Researcher: The target is glucosyl-3-phosphoglycerate synthase from the Patescibacteria group.

Target sequence: MKLTVVIPALNEQQDLPRTLDSLKFADEILVIDSGSTDQTVSLAKKAGAKVIHHAFENFADTRNFADSQAKNDFILSIEADVVVPKQLAQEIASLPDTPAVYRIGRINIIFNKPILHTDWGPKDDNHIRLYHRSLGSWGGQVHEQFVTNSHPHQLRHHLLHYNYNHVSEFIDKINTYSDLEVKKRLARHQSFSYLNLFLEPTKDFIKRYFYKLGFLDGLHGFFLSLLQAIYYLTVNIKLKSAST

Starting minibinder sequence: MSPERSPSDPFRSRDDPDLPESDRLFNRFFDTLMLGSGPAARRELERLIDRMRNSDDPEARENYRIFQDVLDLL

In silico complex, binder last:
Amino acid sequence: MKLTVVIPALNEQQDLPRTLDSLKFADEILVIDSGSTDQTVSLAKKAGAKVIHHAFENFADTRNFADSQAKNDFILSIEADVVVPKQLAQEIASLPDTPAVYRIGRINIIFNKPILHTDWGPKDDNHIRLYHRSLGSWGGQVHEQFVTNSHPHQLRHHLLHYNYNHVSEFIDKINTYSDLEVKKRLARHQSFSYLNLFLEPTKDFIKRYFYKLGFLDGLHGFFLSLLQAIYYLTVNIKLKSAST
Amino acid sequence: MSPERSPSDPFRSRDDPDLPESDRLFNRFFDTLMLGSGPAARRELERLIDRMRNSDDPEARENYRIFQDVLDLL
């Protein structure tokens, strides 16, 4: 099939070169720049990508704009920190030219390890990412998704997503997202309770480590399950402080 | 910078309407098991297992026996 890969980008100079290097199999590479102030645009052009500026409104708008600018009708929509492995590229190249919609799972690489379970695996991170643009469009403002009446096919191979390189990045996200969660709970009139202080972190750990088979990710699975429990502990501590 | 709220966001609220049914059923089973008591709690646990077995979510259908085994120990 003739394929355009679309990549929204904003200040991605560190990750974008690895992503673009994996895309040599594509017929067109389109980078949608939302106002980068670093080397993102120059690195994209150097790698042979077409760069188009588009002011950011939301992620669905950015992806729909990208699809409208593509040369080809088949679109692979990915992020600037995602890599297409050789086996996935070969699978895509073998697909028929008939209009269709495809789900592709992502293997999250966290602290230099591919995570296959722990609620981070390609079964959990599995969305429509390859499609004929005539079959739908992107919707949603917070959780953008490709809206279609077509039944999606499942690809066998996965993308690689280089998510967190260092534990400090994960801890920074715990701090940021726990603030957002507390605001959300306060808006819903949800108050602190000592029960939730202990039960919520425990429930999440048991879900990730046991139910989601986090123990199969070895020591990383244990630490990721513990870090997520710490997130819920942090939410409850912050909720107590905000409620007094 | 990648979107912070991509489909793989590990920091989803438990009240997130986009949570898979398997996750929602796990949350309700856990809460009922830990907080409920008496015959009403047992009936709710049994009802939740039946929902898992008949769910459109493949993970729920694949894993309902784990929850049945837990209930059978009680």
């Amino acid at each position: 099939m003739k394929l355009t890969v679309v990549i929204p980008a904003l200040n991605e100079q560190q990750d974008l070169p690895r992503t673009l290097d994996s895309l040599k199999f594509a017929d067109e590479i389109l980078v949608i720049d939302s106002g980068s102030t670093d080397q993102t645009v120059s690195l994209a052009k150097k790698a042979g990508a077409k760069v188009i500026h588009h002011a950011f409104e939301n992620f669905a708008d950015t992806r729909n704009f990208a699809d409208s600018q593509a040369k080809n009708d088949f679109i692979l929509s990915i992020e600037a920190d995602v890599v297409v492995p050789k086996q996935l590229a070969q699978e895509i190249a073998s697909l028929p030219d008939t209009p269709a919609v495809y789900r592709i799972g992502r293997i999250n690489i966290i602290f230099n390890k591919p995570i296959l379970h722990t609620d981070w695996g390609p079964k959990d991170d599995n969305h429509i990412r390859l499609y004929h643009r005539s079959l739908g469009s992107w919707g949603g403002q917070v959780h953008e998704q490709f809206v279609t009446n077509s039944h999606p096919h499942q690809l066998r191979h996965h993308l690689l997503h280089y998510n967190y390189n260092h534990v400090s990045e994960f801890i920074d996200k715990i701090n940021t997202y726990s603030d957002l969660e507390v605001k959300k709970r306060l808006a819903r009139h949800q108050s602190f309770s000592y029960l939730n202080l202990f039960l919520e972190p425990t429930k999440d750990f048991i879900k990730r480590y046991f139910y989601k088979l986090g123990f199969l990710d070895g020591l990383h699975g244990f630490f990721l399950s513990l870090l997520q429990a710490i997130y819920y502990l942090t939410v409850n501590i912050k909720l107590k402080s905000a409620s007094t | 910078m990648s979107p912070e709220r991509s489909p793989s966001d590990p920091f989803r609220s438990r009240d997130d309407p986009d949570l898979p049914e398997s996750d929602r059923l796990f949350n309700r089973f856990f809460d009922t098991l830990m907080l409920g008591s008496g015959p009403a709690a047992r009936r709710e646990l049994e009802r939740l297992i039946d929902r898992m077995r008949n769910s459109d979510d493949p993970e729920a259908r694949e894993n309902y026996r784990i929850f049945q085994d837990v209930l059978d120990l009680l």

Modeller: Every structure and effect discussed here is computed, not measured.

Researcher: The binder's first residue, M1, lies in a loop and grazes target L10 and E12. Is M1R harmful or helpful?

Modeller: Neither, going by the prediction. The new hydrogen bonds to target L10 and E12 use the arginine's backbone, so its side chain probably adds little. The starting sequence remains the working design.

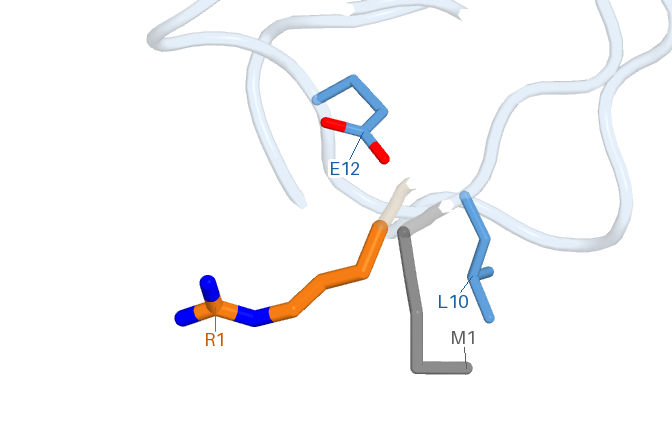
M1R beside target L10 and E12, with the old side chain gray, the new one orange and target residues blue. Here and below, any dashes link polar atoms that lie close in one sampled model; the text goes by what most predictions agree on, which may be fewer bonds.

Researcher: Binder S2, next along the loop, has no stable target contact. Suppose S2R were present. Would the design bind more poorly?

Modeller: No, it is predicted to bind about as well. Arginine finds no lasting partner either, and binder S8 loses its hydrogen bond to target D125. S2 stays.

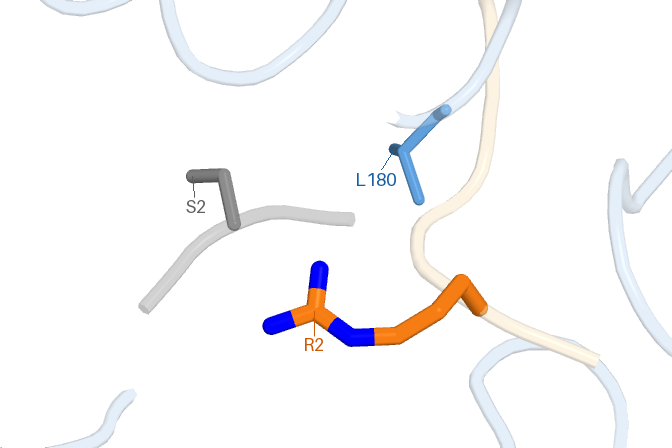
S2R near target L180, with the old binder overlaid on the new pose.

Researcher: Binder loop residue E4 brushes target Y177. Does E4A improve complementarity?

Modeller: No, predicted binding is essentially unchanged. Alanine only skims target E79, apparently trading one marginal contact for another. The swap is not kept.

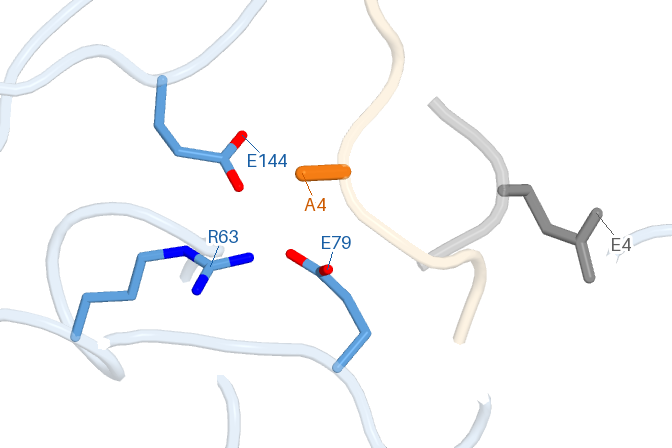
E4A with target R63, E79 and E144, the old binder overlaid on the new pose.

Researcher: Back at the binder's unengaged S2, is the S2T variant a weaker or stronger partner?

Modeller: Apparently neither, as modelled. Like serine and arginine, threonine has no steady hold on the target, which may explain the indifference. The working design stands.

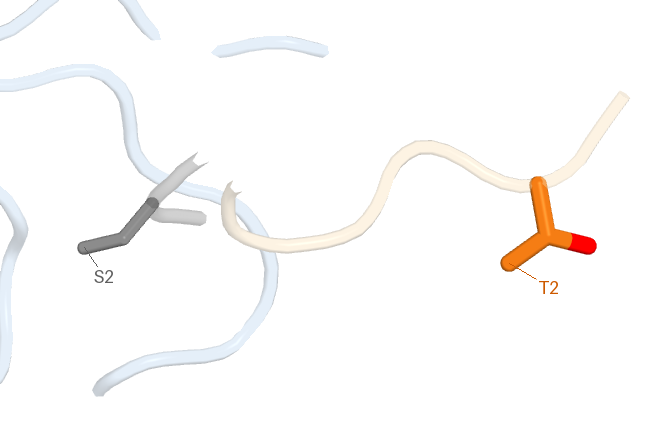
S2T, with the old binder overlaid on the new pose and no target residue near enough to draw.

Researcher: Binder loop residue R5 lightly contacts target V142, H143 and Y177. Can you tell me whether R5Y damages the interface?

Modeller: Predicted binding holds. The tyrosine rests against target F59, and binder M1 meets target F56, but these contacts bring no clear benefit. R5 stays.

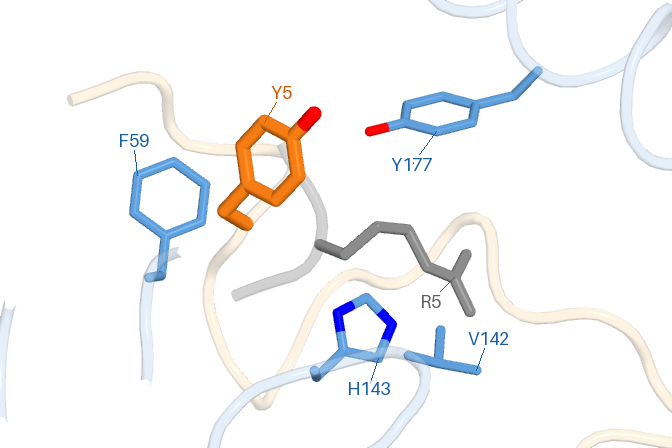
R5Y with target F59, V142, H143 and Y177.

Researcher: Binder loop residue R14 forms a salt bridge with target E200 but sits near the target's positive R185 and K203. What would you expect from R14D?

Modeller: Expect stronger binding, probably. Aspartate gives up the E200 bridge and pairs with target K203, so the gain likely comes from turning repulsion into attraction. R14D enters the working design.

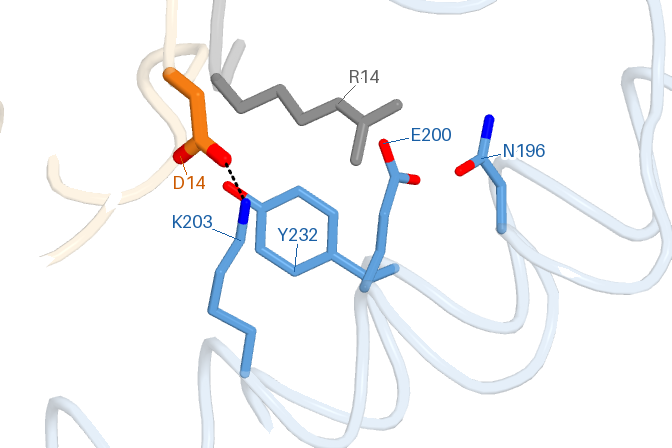
R14D with target N196, E200, K203 and Y232.

Researcher: Binder S8, in the loop, hydrogen-bonds to target D125, while binder N27, in helix 1, grazes target K203 and K207. Is S8R with N27Q harmful or helpful?

Modeller: Harmful, the prediction suggests. Arginine only brushes target D124, D125 and H127, and glutamine skims target K203, though binder D14 gains a hydrogen bond to target Y232. Losing the serine's bond may matter, but the swaps cannot be separated. Neither is kept.

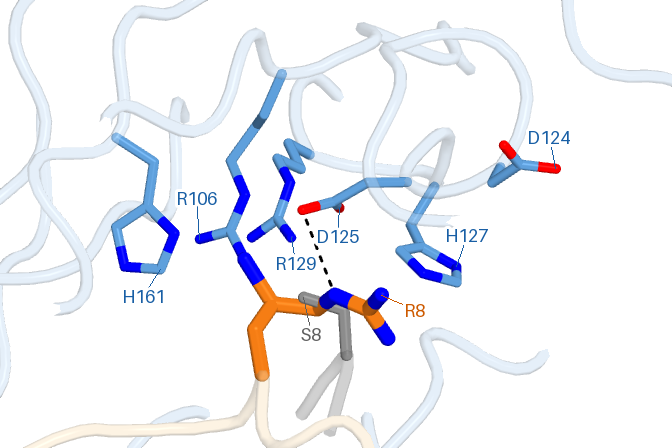
S8R with target R106, D124, D125 and H127.

Researcher: Binder loop residue D9 lies against target H143 and Y177, and binder F30, in helix 1, against target L199 and K203. Suppose D9N and F30L were present. Would this be a poorer binder?

Modeller: Yes, a far poorer one in the prediction, and the pose shifts. Asparagine retains target Y177, while leucine meets target K203 and I206. Removing the charge, the ring or both could unsettle the fit. Both swaps are dropped.

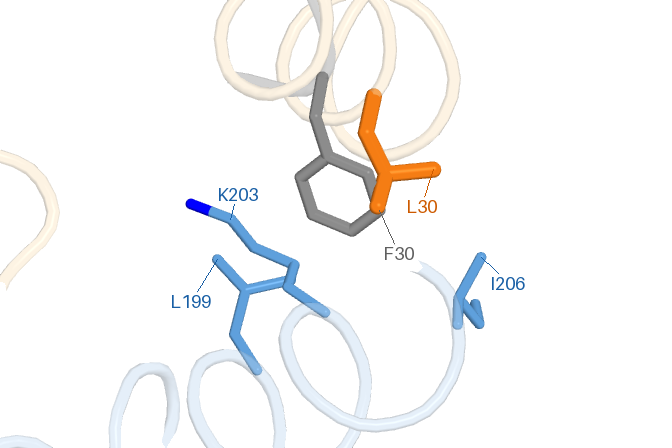
F30L with target L199, K203 and I206.

Researcher: In the binder's loop, E4 now grazes target F59 and Y177, and binder P7 grazes target H143 and E144. Does E4F with P7R improve complementarity?

Modeller: Yes, predicted binding improves. Phenylalanine nestles among target P8, F56, F59 and T62, while arginine leans on target H127 and hydrogen-bonds to the backbone of target E144. A ring plausibly suits that largely nonpolar patch better than glutamate, although this design isolates neither swap. Both join the working design.

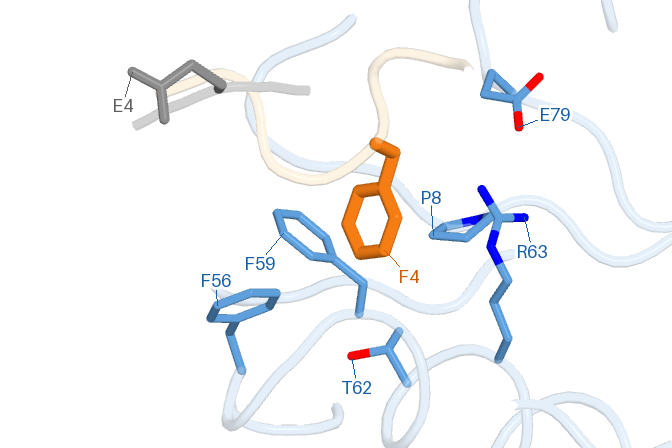
E4F with target P8, F56, F59 and T62, the old binder overlaid on the new pose.

Researcher: Binder F67, in helix 3, rests on target Y211. Is the F67P variant a weaker or stronger partner?

Modeller: Stronger, it appears from the prediction, and the swap is carried forward. Proline still contacts Y211. Elsewhere, binder R7 reaches target F59 and trades its bond to target E144's backbone for a salt bridge, while binder S13 and D15 lose target K184. Proline often disrupts helices, and the local contacts don't explain its advantage.

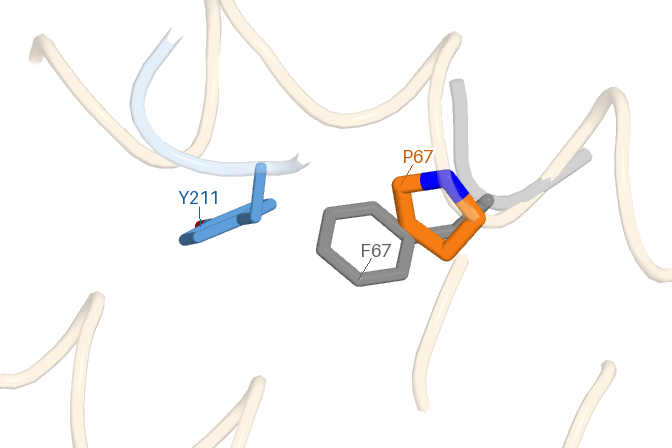
F67P beside target Y211, with the old binder overlaid on the new pose.

Researcher: Binder F26, in helix 1, sits against target I206, K207 and Y211. Can you tell me whether F26V damages the interface?

Modeller: Yes, predicted binding suffers greatly. Valine keeps target K207 and Y211 but loses I206, and target T202 now meets binder M34 instead of F30. The short side chain probably cannot fill the ring's space. F26 stays.

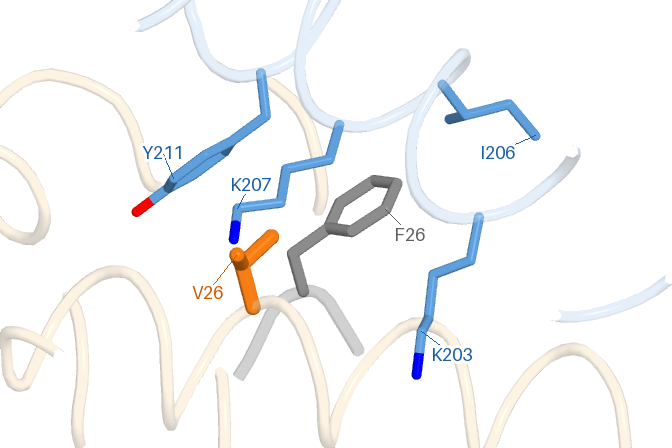
F26V with target K203, I206, K207 and Y211.

Researcher: Binder loop residue R12 forms a salt bridge with target D119, lies near the target's positive K212, and hydrogen-bonds through its backbone to target Y232. What would you expect from R12H?

Modeller: Expect roughly unchanged binding. Histidine keeps the backbone bond and sheds both the attraction and the repulsion, which may cancel. The working design retains R12.

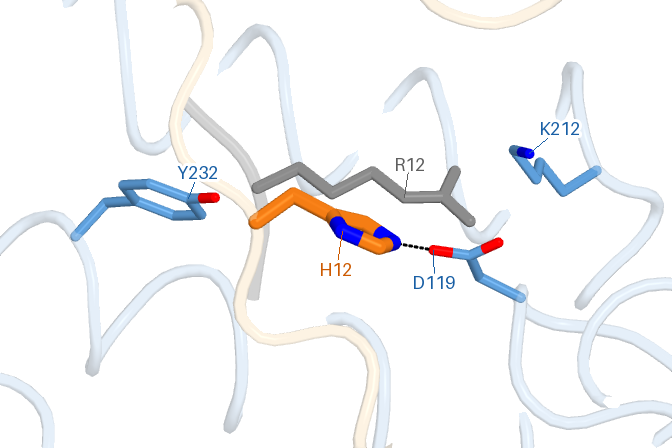
R12H with target D119, K212 and Y232.

Researcher: Returning to binder F26 and its contacts with target I206, K207 and Y211, is F26L harmful or helpful?

Modeller: Very harmful, by prediction, so F26 remains. The binder cannot be placed reliably enough to describe new contacts. Taken with valine, this suggests that being hydrophobic is insufficient here, and that the ring's size and flat shape matter.

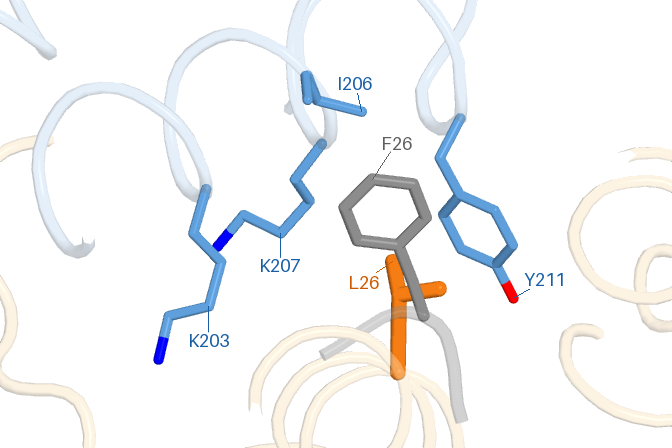
F26L with target K203, I206, K207 and Y211.

Researcher: Binder P67, in helix 3, lies against target Y211. Suppose P67A were present. Would the design bind more poorly?

Modeller: Yes, it is predicted to. Alanine makes no lasting target contact, whereas both proline and phenylalanine reach Y211, so it may simply be too small. P67 stays.

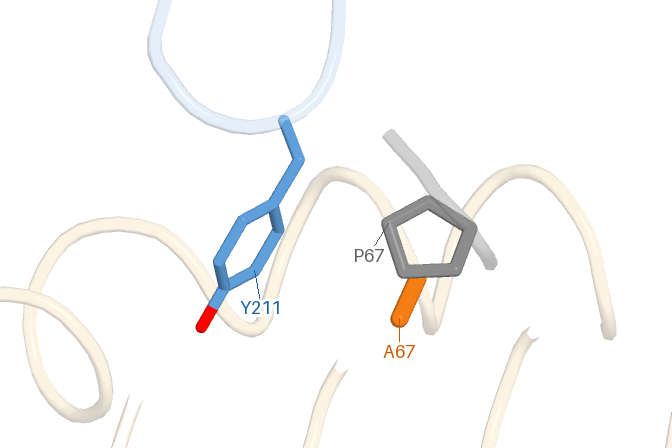
P67A beside target Y211.

Researcher: Binder loop residue R7 contacts target F59, forms a salt bridge with E144, and has hydrogen bonds with V142 and H143. Binder N63, in helix 3, rests on target Y211 and L213 and hydrogen-bonds to Y211's backbone. Does R7I with N63G improve complementarity?

Modeller: No, predicted binding worsens sharply. Isoleucine lies against target W138 and E144, and glycine scarcely reaches target Y211. Binder D9 loses target W120, N163 and Y164, although binder F11 gains target K173 and I174. Lost polar bonds and a helix loosened by glycine could both contribute. Neither swap is kept.

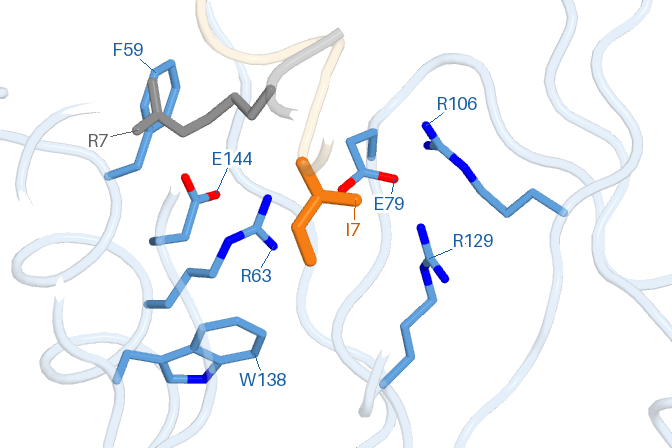
R7I with target F59, W138 and E144.

Researcher: Consider changing only binder R7, with those same links to target F59 and V142 through E144. Is the R7Q variant a weaker or stronger partner?

Modeller: Apparently neither, as computed, so R7 stays. Glutamine has no stable target contact, and binder R5 loses target E12 and D81, while binder F4 gains target S34. Arginine's contacts therefore look dispensable. That hints that E4F drives the earlier gain and N63G the preceding loss, though isoleucine could do harm of its own.

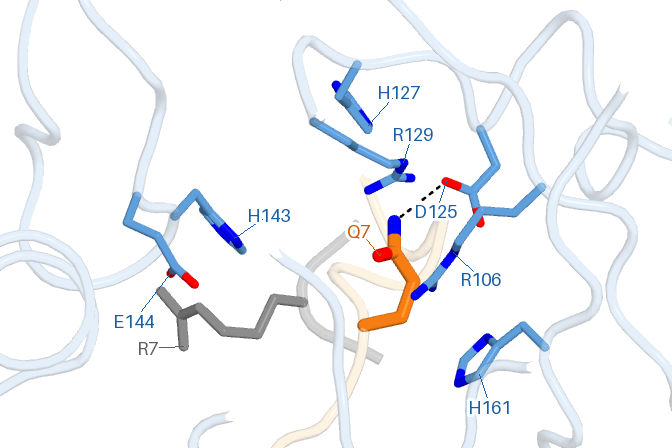
R7Q with target H127, H143 and E144.

Researcher: Binder loop residue F11 sits among target F170, Y177 and Y231. Can you tell me whether F11S damages the interface?

Modeller: Yes, predicted binding suffers. Serine hydrogen-bonds to target E181 and the binder shifts. Its F4 leaves target P8, F56 and F59 for F170, and its P3 moves onto target K173 and Y177. The F11 ring probably anchors the loop in that aromatic cluster. The swap is dropped.

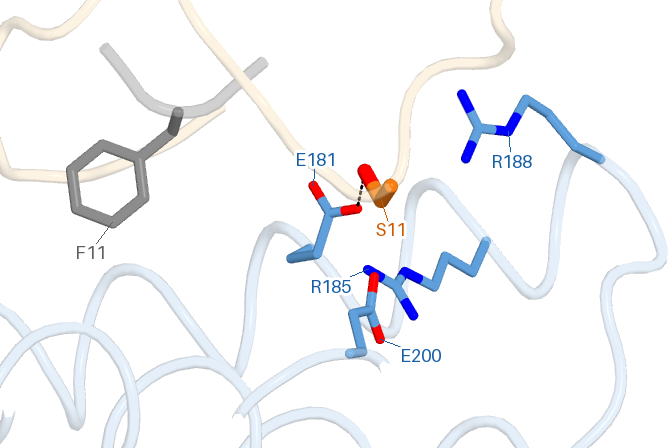
F11S with target E181, R185, R188 and E200, the old binder overlaid on the new pose.

Researcher: Which design is best overall?

Modeller: The one carrying E4F, P7R, R14D and F67P. It is predicted to bind far better than the starting design, with a confidently modelled interface.

Its sequence: MSPFRSRSDPFRSDDDPDLPESDRLFNRFFDTLMLGSGPAARRELERLIDRMRNSDDPEARENYRIPQDVLDLL

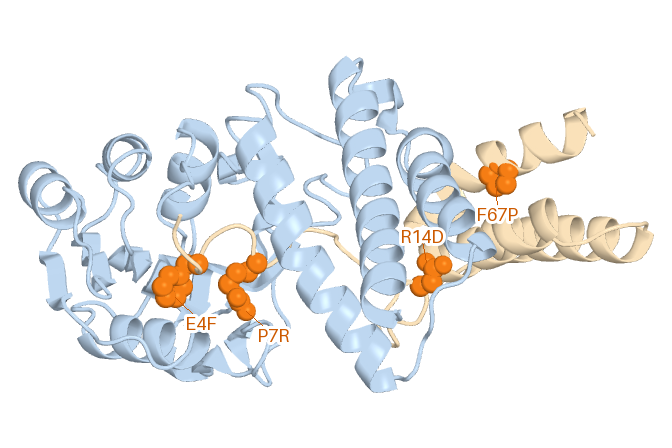
The whole final complex, with the target pale blue, the binder pale orange and side chains that differ from the start as orange spheres.

Researcher: What does this target want from a binder?

Modeller: The predictions favor aromatic anchors, most clearly binder F26 against target I206, K207 and Y211, and binder F11 among target F170, Y177 and Y231. Binder F4, by target F56 and F59, and binder F30, by target L199 and K203, fit that theme, though their evidence comes from paired swaps.

They also favor an acidic side chain at binder position 14, facing target K203, and proline at binder position 67, against target Y211. The binder's small polar S8, D9 and N63 seem worth preserving, again on paired evidence, while its positions 1, 2, 5 and 12 tolerate the swaps tried, and position 7 accepts glutamine.

The predictions argue against aliphatic replacements for binder F26, shrinking binder F11 or P67, and a positive charge at binder position 14.